Client: My target is large ribosomal subunit protein eL30: MVAQKKQKKAQESINTRLALVMKSGKYVLGYKQTLKSLRQGKAKLVIIASNTPPLRKSEIEYYAMLAKTGVHHYTGNNIELGTACGKYFRVCTLSITDPGNSDIIKSMPTGDQA

My starting antibody Fv is: VH: QVQLQESGPGLVKPSETLSLTCTVSGFLEIGDQWHWVRQAPGKGLEWLGVINFFENPVYNTPFTSRLTISVDTSKNQFSLKLSSVTAADTAVYYCARISYTLDMHWGQGTLVTVSS VL: EIVLTQSPDFQSVTPKEKVTITCRASQSVDTSLHWYQQKPDQSPKLLIKHASTLLSGIPSRFSGSGSGTDFTLTINSLEAEDAATYYCQQYNELPWTFGQGTKLEIK

Predicted structure:
Amino acid sequence: MVAQKKQKKAQESINTRLALVMKSGKYVLGYKQTLKSLRQGKAKLVIIASNTPPLRKSEIEYYAMLAKTGVHHYTGNNIELGTACGKYFRVCTLSITDPGNSDIIKSMPTGDQA
Amino acid sequence: QVQLQESGPGLVKPSETLSLTCTVSGFLEIGDQWHWVRQAPGKGLEWLGVINFFENPVYNTPFTSRLTISVDTSKNQFSLKLSSVTAADTAVYYCARISYTLDMHWGQGTLVTVSS
Amino acid sequence: EIVLTQSPDFQSVTPKEKVTITCRASQSVDTSLHWYQQKPDQSPKLLIKHASTLLSGIPSRFSGSGSGTDFTLTINSLEAEDAATYYCQQYNELPWTFGQGTKLEIK
């Protein structure tokens, strides 16, 4: 019970930070644009929905490792992620290129501190 | 627990504007979507439109010229205005909230009758 | 827009029988489909989310199945309180669309 409430609070916190990126930052949505942002070195954080096809997920993780870009595995599916981005369509992956006023990159666990 | 309450006049004259407000208990969350759905007596459910915290409305095609949906985040309210109403707009009007976790909550509905 | 067609429109059913209601989408909605129960003078009540997930507090005699374009709501051993109108709804894309409804009556 307490653990489940803590998980909901953590997801709500990332959704608030993500919304601020959508208002004040720069981003690209979708698999193709996310890979492009990684190849160009513009990606600061990549977010992947829970139902992203495994092959696409693995490829994004690989390019993110090469680019030394953090990856966040969103606990919700692509409808939930799209909703959190303020969109009325599914978002399977997205790349944040400028967090704007959001502390989303600073708030990520350990892997993003480098 | 999130609760929604529709309010507004139950009777509207033809050609006038139907105006409803949905009050949400608790705080509005940035990922929330607020929908309006109606049901004419003895008929099925008809989706009217949606607005999110970014104040981006989307309207069902038949209503794009008559429907306005807005949100007032300081009052935890979102509202519907439907202009130029006719008897065909007589229905029970429901507000509904969906969160970014896709949890869905419906109001109890309010009957609006369009009659002289 | 995605049209949902339910079958049957109306059914009169003996208690304790199995009831099957179908919903056919005009194009794939994956599993983004809800089932609602609506009793007279009440708001719609969500029974099944995401095609097959039974909500907490809903009797286990209700089940949902399907994906893509063909979906089924099943009521095993119908009870008197199940007399209601049932709707499917897709949320794969806007506009949200609903089936025309299936009214169940008890004989």

Where do they meet?

Consultant: Numbering each chain sequentially, heavy-chain Q33, V50, N52, N56 and V58 and light-chain L94 surround target loop residue Y88. Light-chain D30, S32 and N92 engage target R90, and further contacts cover the target's helices around A19 and I79. All structures and binding outcomes here are predictions, not measurements.

Client: What does the first step, heavy-chain E29D with light-chain Y91W, do?

Consultant: Predicted affinity is about level. The shorter acid still sits near the like charge of target E12, and tryptophan rests against target I79 as tyrosine does. The start remains the template, the best design so far.

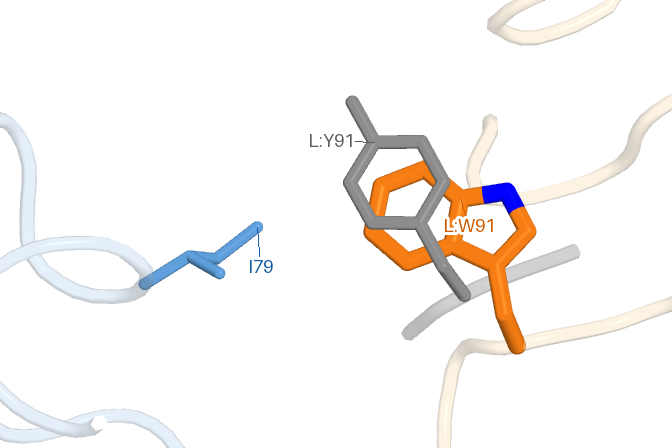
Light-chain Y91W beside target I79, with the old side chain gray, the new one orange and the target blue. Each close-up shows one of several predicted models, with close polar atoms joined by dashes; some don't hold up in repeat predictions, and the text doesn't count them.

Client: And heavy-chain V50W with light-chain N92D?

Consultant: Predicted affinity falls sharply, and no reliable complex emerges. Tryptophan may crowd target Y88, where valine packs, but replacing the asparagine bonded to target R90 could also contribute.

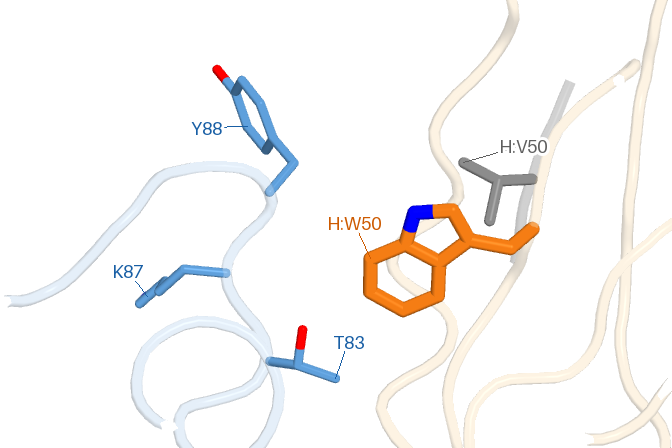
Heavy-chain V50W with target T83, K87 and Y88.

Client: What about heavy-chain N52M/F54V?

Consultant: It scores far below the template, with its placement uncertain. Methionine cannot reproduce asparagine's side-chain hydrogen bonds to target G86 and Y88, and valine offers less surface to target A19, M22 and K23. Either could be responsible.

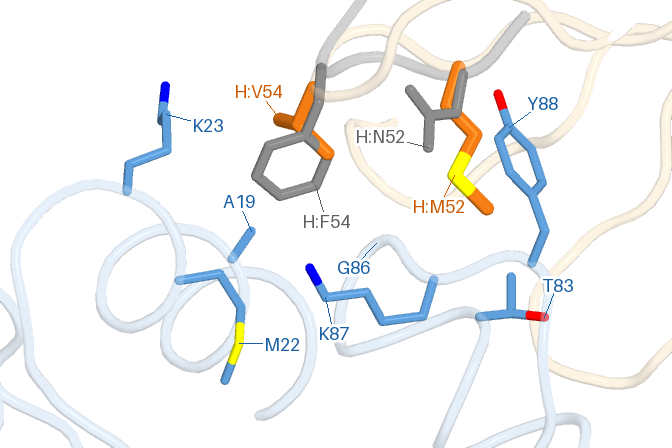
Heavy-chain N52M/F54V with target M22, K23, G86 and Y88.

Client: Heavy-chain I30Y/N52P/L102Y?

Consultant: That is computed to be strongly unfavorable, with no trustworthy pose. Proline cannot supply asparagine's hydrogen-bond network, though the tyrosines might also crowd target A19 and I79.

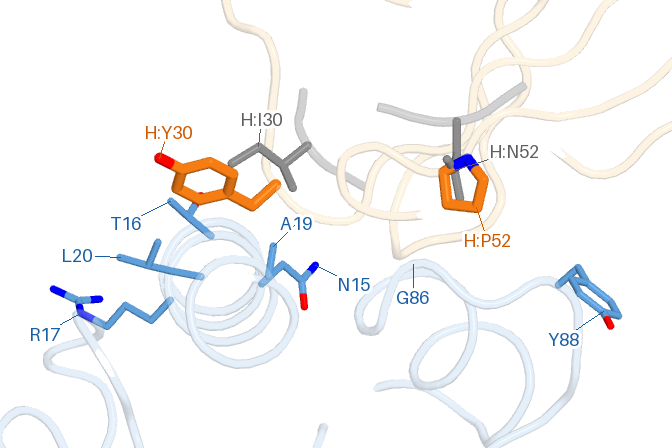
Heavy-chain I30Y/N52P with target T16, A19, G86 and Y88.

Client: How does heavy-chain V58A/L102M fare?

Consultant: Predicted affinity rises, making this the template. Alanine retains the contact with target Y88. Methionine keeps leucine's packing against target I79 but not E80, and heavy-chain F54 gains target C85. A smaller residue and a flexible one may help the loops settle, but their effects cannot be separated.

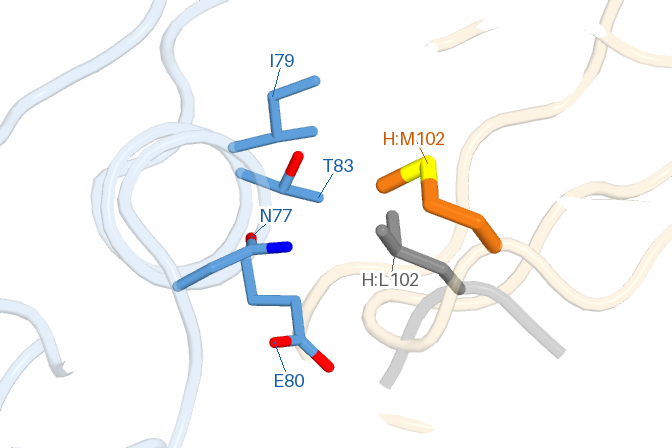
Heavy-chain L102M with target N77, I79, E80 and T83.

Client: Heavy-chain E29D/V50M with light-chain D30Y?

Consultant: It is predicted to bind far worse, and its position is unclear. Tyrosine cannot keep the salt bridge to target R90, and methionine may be too long beside target Y88.

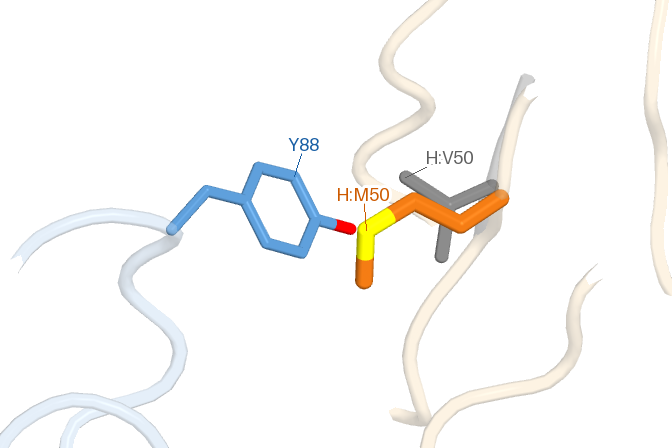
Heavy-chain V50M beside target Y88.

Client: And heavy-chain V50F alone?

Consultant: Predicted affinity is much lower. This substitution by itself leaves no dependable pose, suggesting that a ring cannot fit where valine meets target Y88.

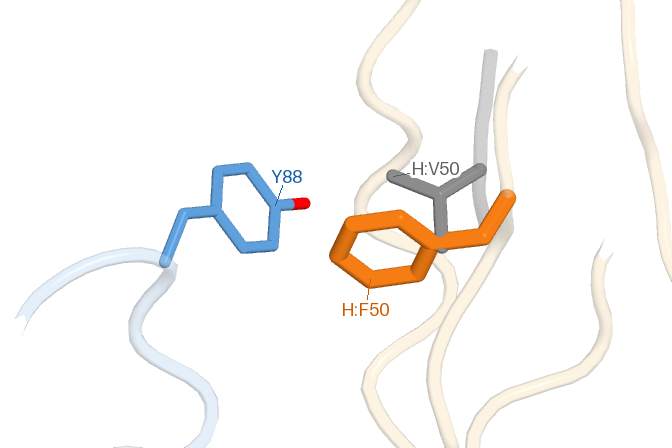
Heavy-chain V50F beside target Y88.

Client: What about heavy-chain V50L?

Consultant: It also scores far below the template. Leucine still touches target Y88, but heavy-chain Q33 loses that residue and heavy-chain F54 loses target C85. One extra carbon and different branching apparently disturb the surrounding fit.

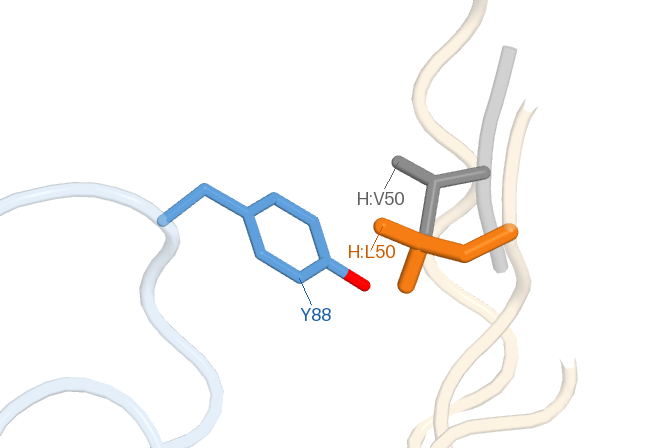
Heavy-chain V50L beside target Y88.

Client: Heavy-chain N52Y/Y100R with light-chain S32F?

Consultant: Predicted affinity falls steeply. This replaces residues hydrogen-bonded to target G86, Y88 and R90, plus a ring against target T83. Without a credible pose, I can only suspect the lost polar contacts.

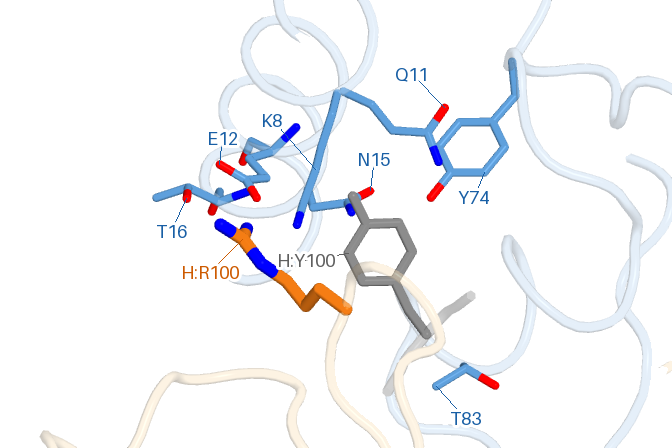
Heavy-chain Y100R, overlaid on the template's pose, with target Q11, E12, N15 and T83.

Client: Heavy-chain F54L/I98L with light-chain T53I?

Consultant: This is predicted to bind better and becomes the template. Heavy-chain L54 keeps target K23 and G86 but gives up A19 and C85, while neighboring heavy-chain F53 gains target A19 and G86. Leucine may make room for that ring. The other two positions have no stable target contact before or after, yet could contribute indirectly.

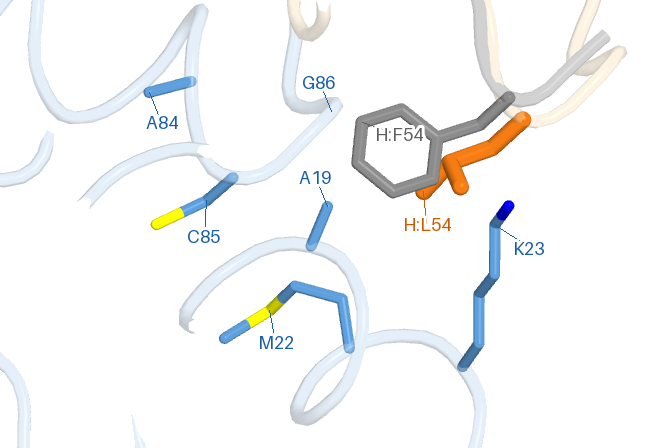
Heavy-chain F54L with target A19, K23, C85 and G86.

Client: What does heavy-chain N56K do?

Consultant: Predicted affinity is essentially unchanged, so the template stays. The hydrogen bond to target Y88 uses the binder's backbone and survives, although lysine brings a like charge near target K87.

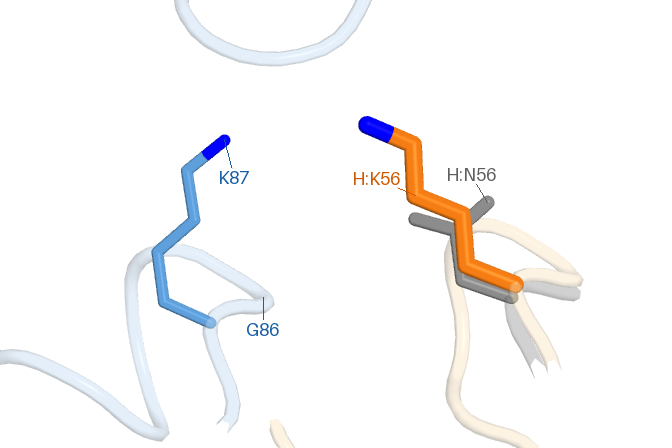
Heavy-chain N56K with target G86 and K87.

Client: And heavy-chain D32S?

Consultant: Predicted affinity is higher, giving a new template. Neither residue steadily contacts the target, so the effect looks indirect. Heavy-chain L54 gains target M22, and heavy-chain E29 no longer lies near target E12, perhaps easing repulsion. Heavy-chain I30 and Y100 lose target N15 and Q11, respectively.

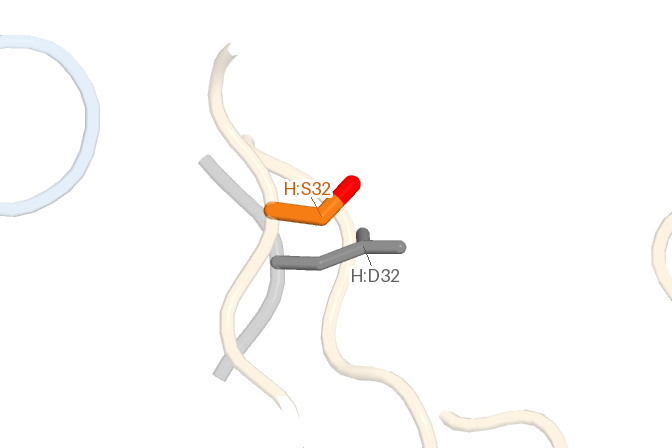
Heavy-chain D32S, with no target residue near enough to draw.

Client: Heavy-chain L54S/T101H?

Consultant: The pair is computed to be unfavorable. Serine loses leucine's packing against target M22, K23 and G86, the likelier cause, even though heavy-chain F53 picks up target K23. Histidine, like threonine, only grazes target E80.

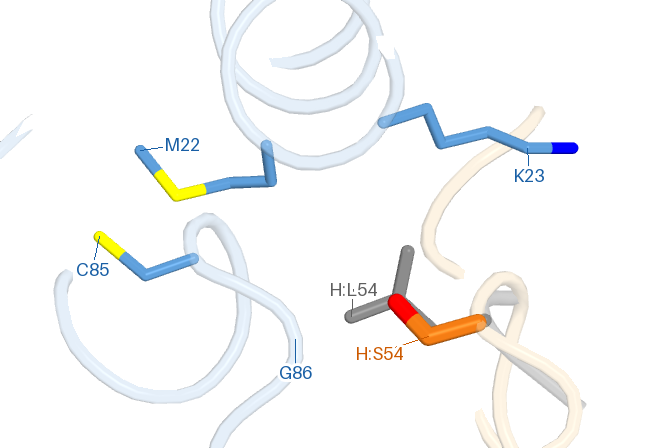
Heavy-chain L54S with target M22, K23, C85 and G86.

Client: How about heavy-chain I30V/W34F?

Consultant: It scores about even with the template and is not kept. Valine meets target N15 and T16 instead of A19, apparently an equal trade. Neither aromatic residue makes lasting target contact.

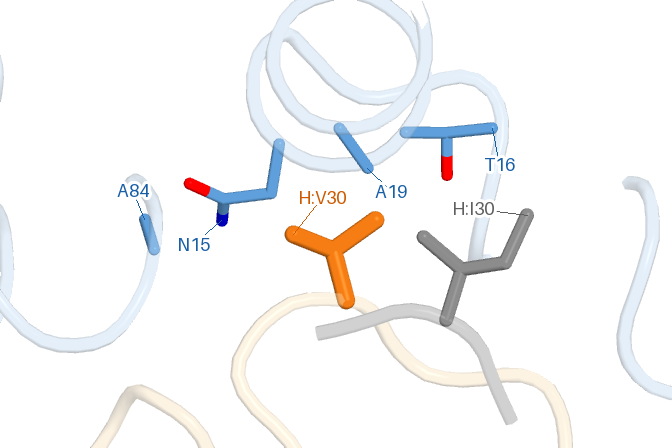
Heavy-chain I30V, with the old binder overlaid on the new pose, near target N15, T16 and A19.

Client: Heavy-chain F53V/T101K?

Consultant: Predicted affinity is far lower. Valine loses the ring's contacts with target A19, A84, C85 and G86. Heavy-chain N52 gains packing against target G86 but drops a hydrogen bond to Y88, and heavy-chain L54 loses target G86. Lysine, like threonine, hardly reaches target E80, so the missing ring is the stronger suspect.

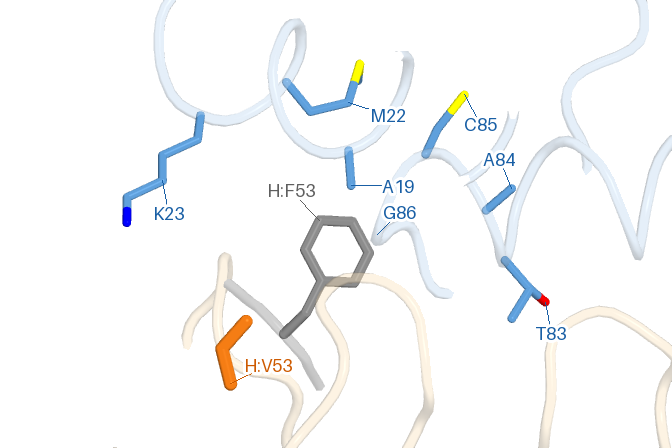
Heavy-chain F53V with target A19, A84, C85 and G86.

Client: And heavy-chain F53M/Y100N/T101R?

Consultant: It is predicted to bind worse. Methionine leaves the ring's patch and merely brushes target K23. Asparagine trades tyrosine's packing against target N15 for glancing contacts, and arginine only skims target Q11 and E80. Losing both rings plausibly loosens the fit.

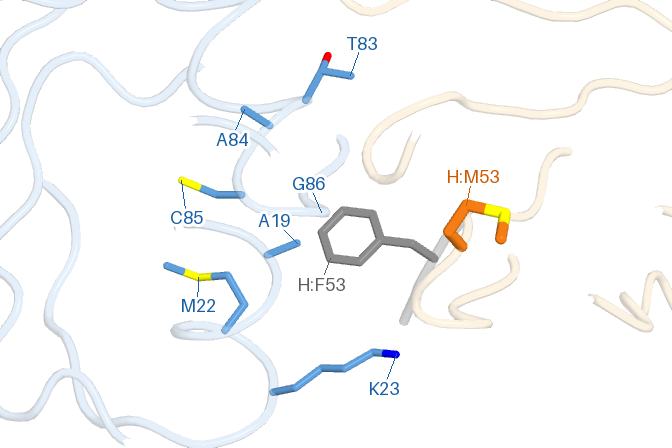
Heavy-chain F53M with target A19, K23, A84 and G86.

Client: Which design is best overall?

Consultant: The one carrying heavy-chain D32S/F54L/V58A/I98L/L102M and light-chain T53I: VH: QVQLQESGPGLVKPSETLSLTCTVSGFLEIGSQWHWVRQAPGKGLEWLGVINFLENPAYNTPFTSRLTISVDTSKNQFSLKLSSVTAADTAVYYCARLSYTMDMHWGQGTLVTVSS VL: EIVLTQSPDFQSVTPKEKVTITCRASQSVDTSLHWYQQKPDQSPKLLIKHASILLSGIPSRFSGSGSGTDFTLTINSLEAEDAATYYCQQYNELPWTFGQGTKLEIK

Its predicted affinity is far higher than the start's, and its interface is modelled with confidence.

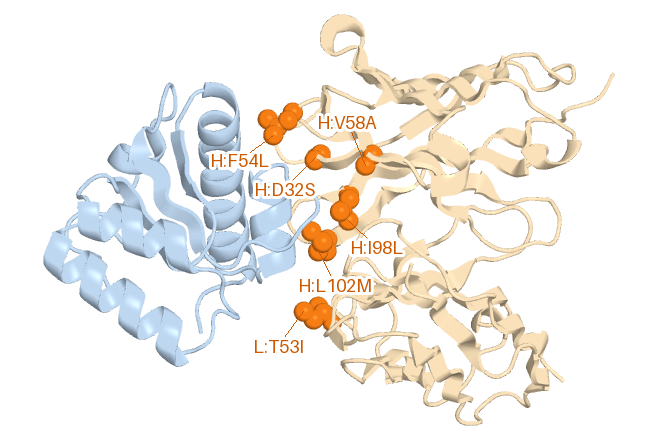
The final complex, with the target pale blue, the binder pale orange and the substituted side chains as orange spheres.

Client: So what does this target want from a binder?

Consultant: The predictions favor a close fit around target Y88: compact valine at heavy-chain 50, hydrogen-bonding asparagine at 52 and a small side chain at 58. Heavy-chain 56 binds through its backbone and tolerates lysine.

They also favor nonpolar cover, with aromatic heavy-chain F53 against target A19 and A84 through G86, heavy-chain L54 against target M22 and K23, and heavy-chain M102 and a ring at light-chain 91 against target I79. Target R90 pairs with acidic light-chain D30 and polar light-chain S32 and N92. Away from direct contact, serine is preferred to aspartate at heavy-chain 32.

The clearest thing to avoid is enlarging heavy-chain V50. Replacing heavy-chain N52 or F53, making heavy-chain 54 small and polar, or altering the partners of target R90 also looks unfavorable, though that evidence comes only from combined substitutions.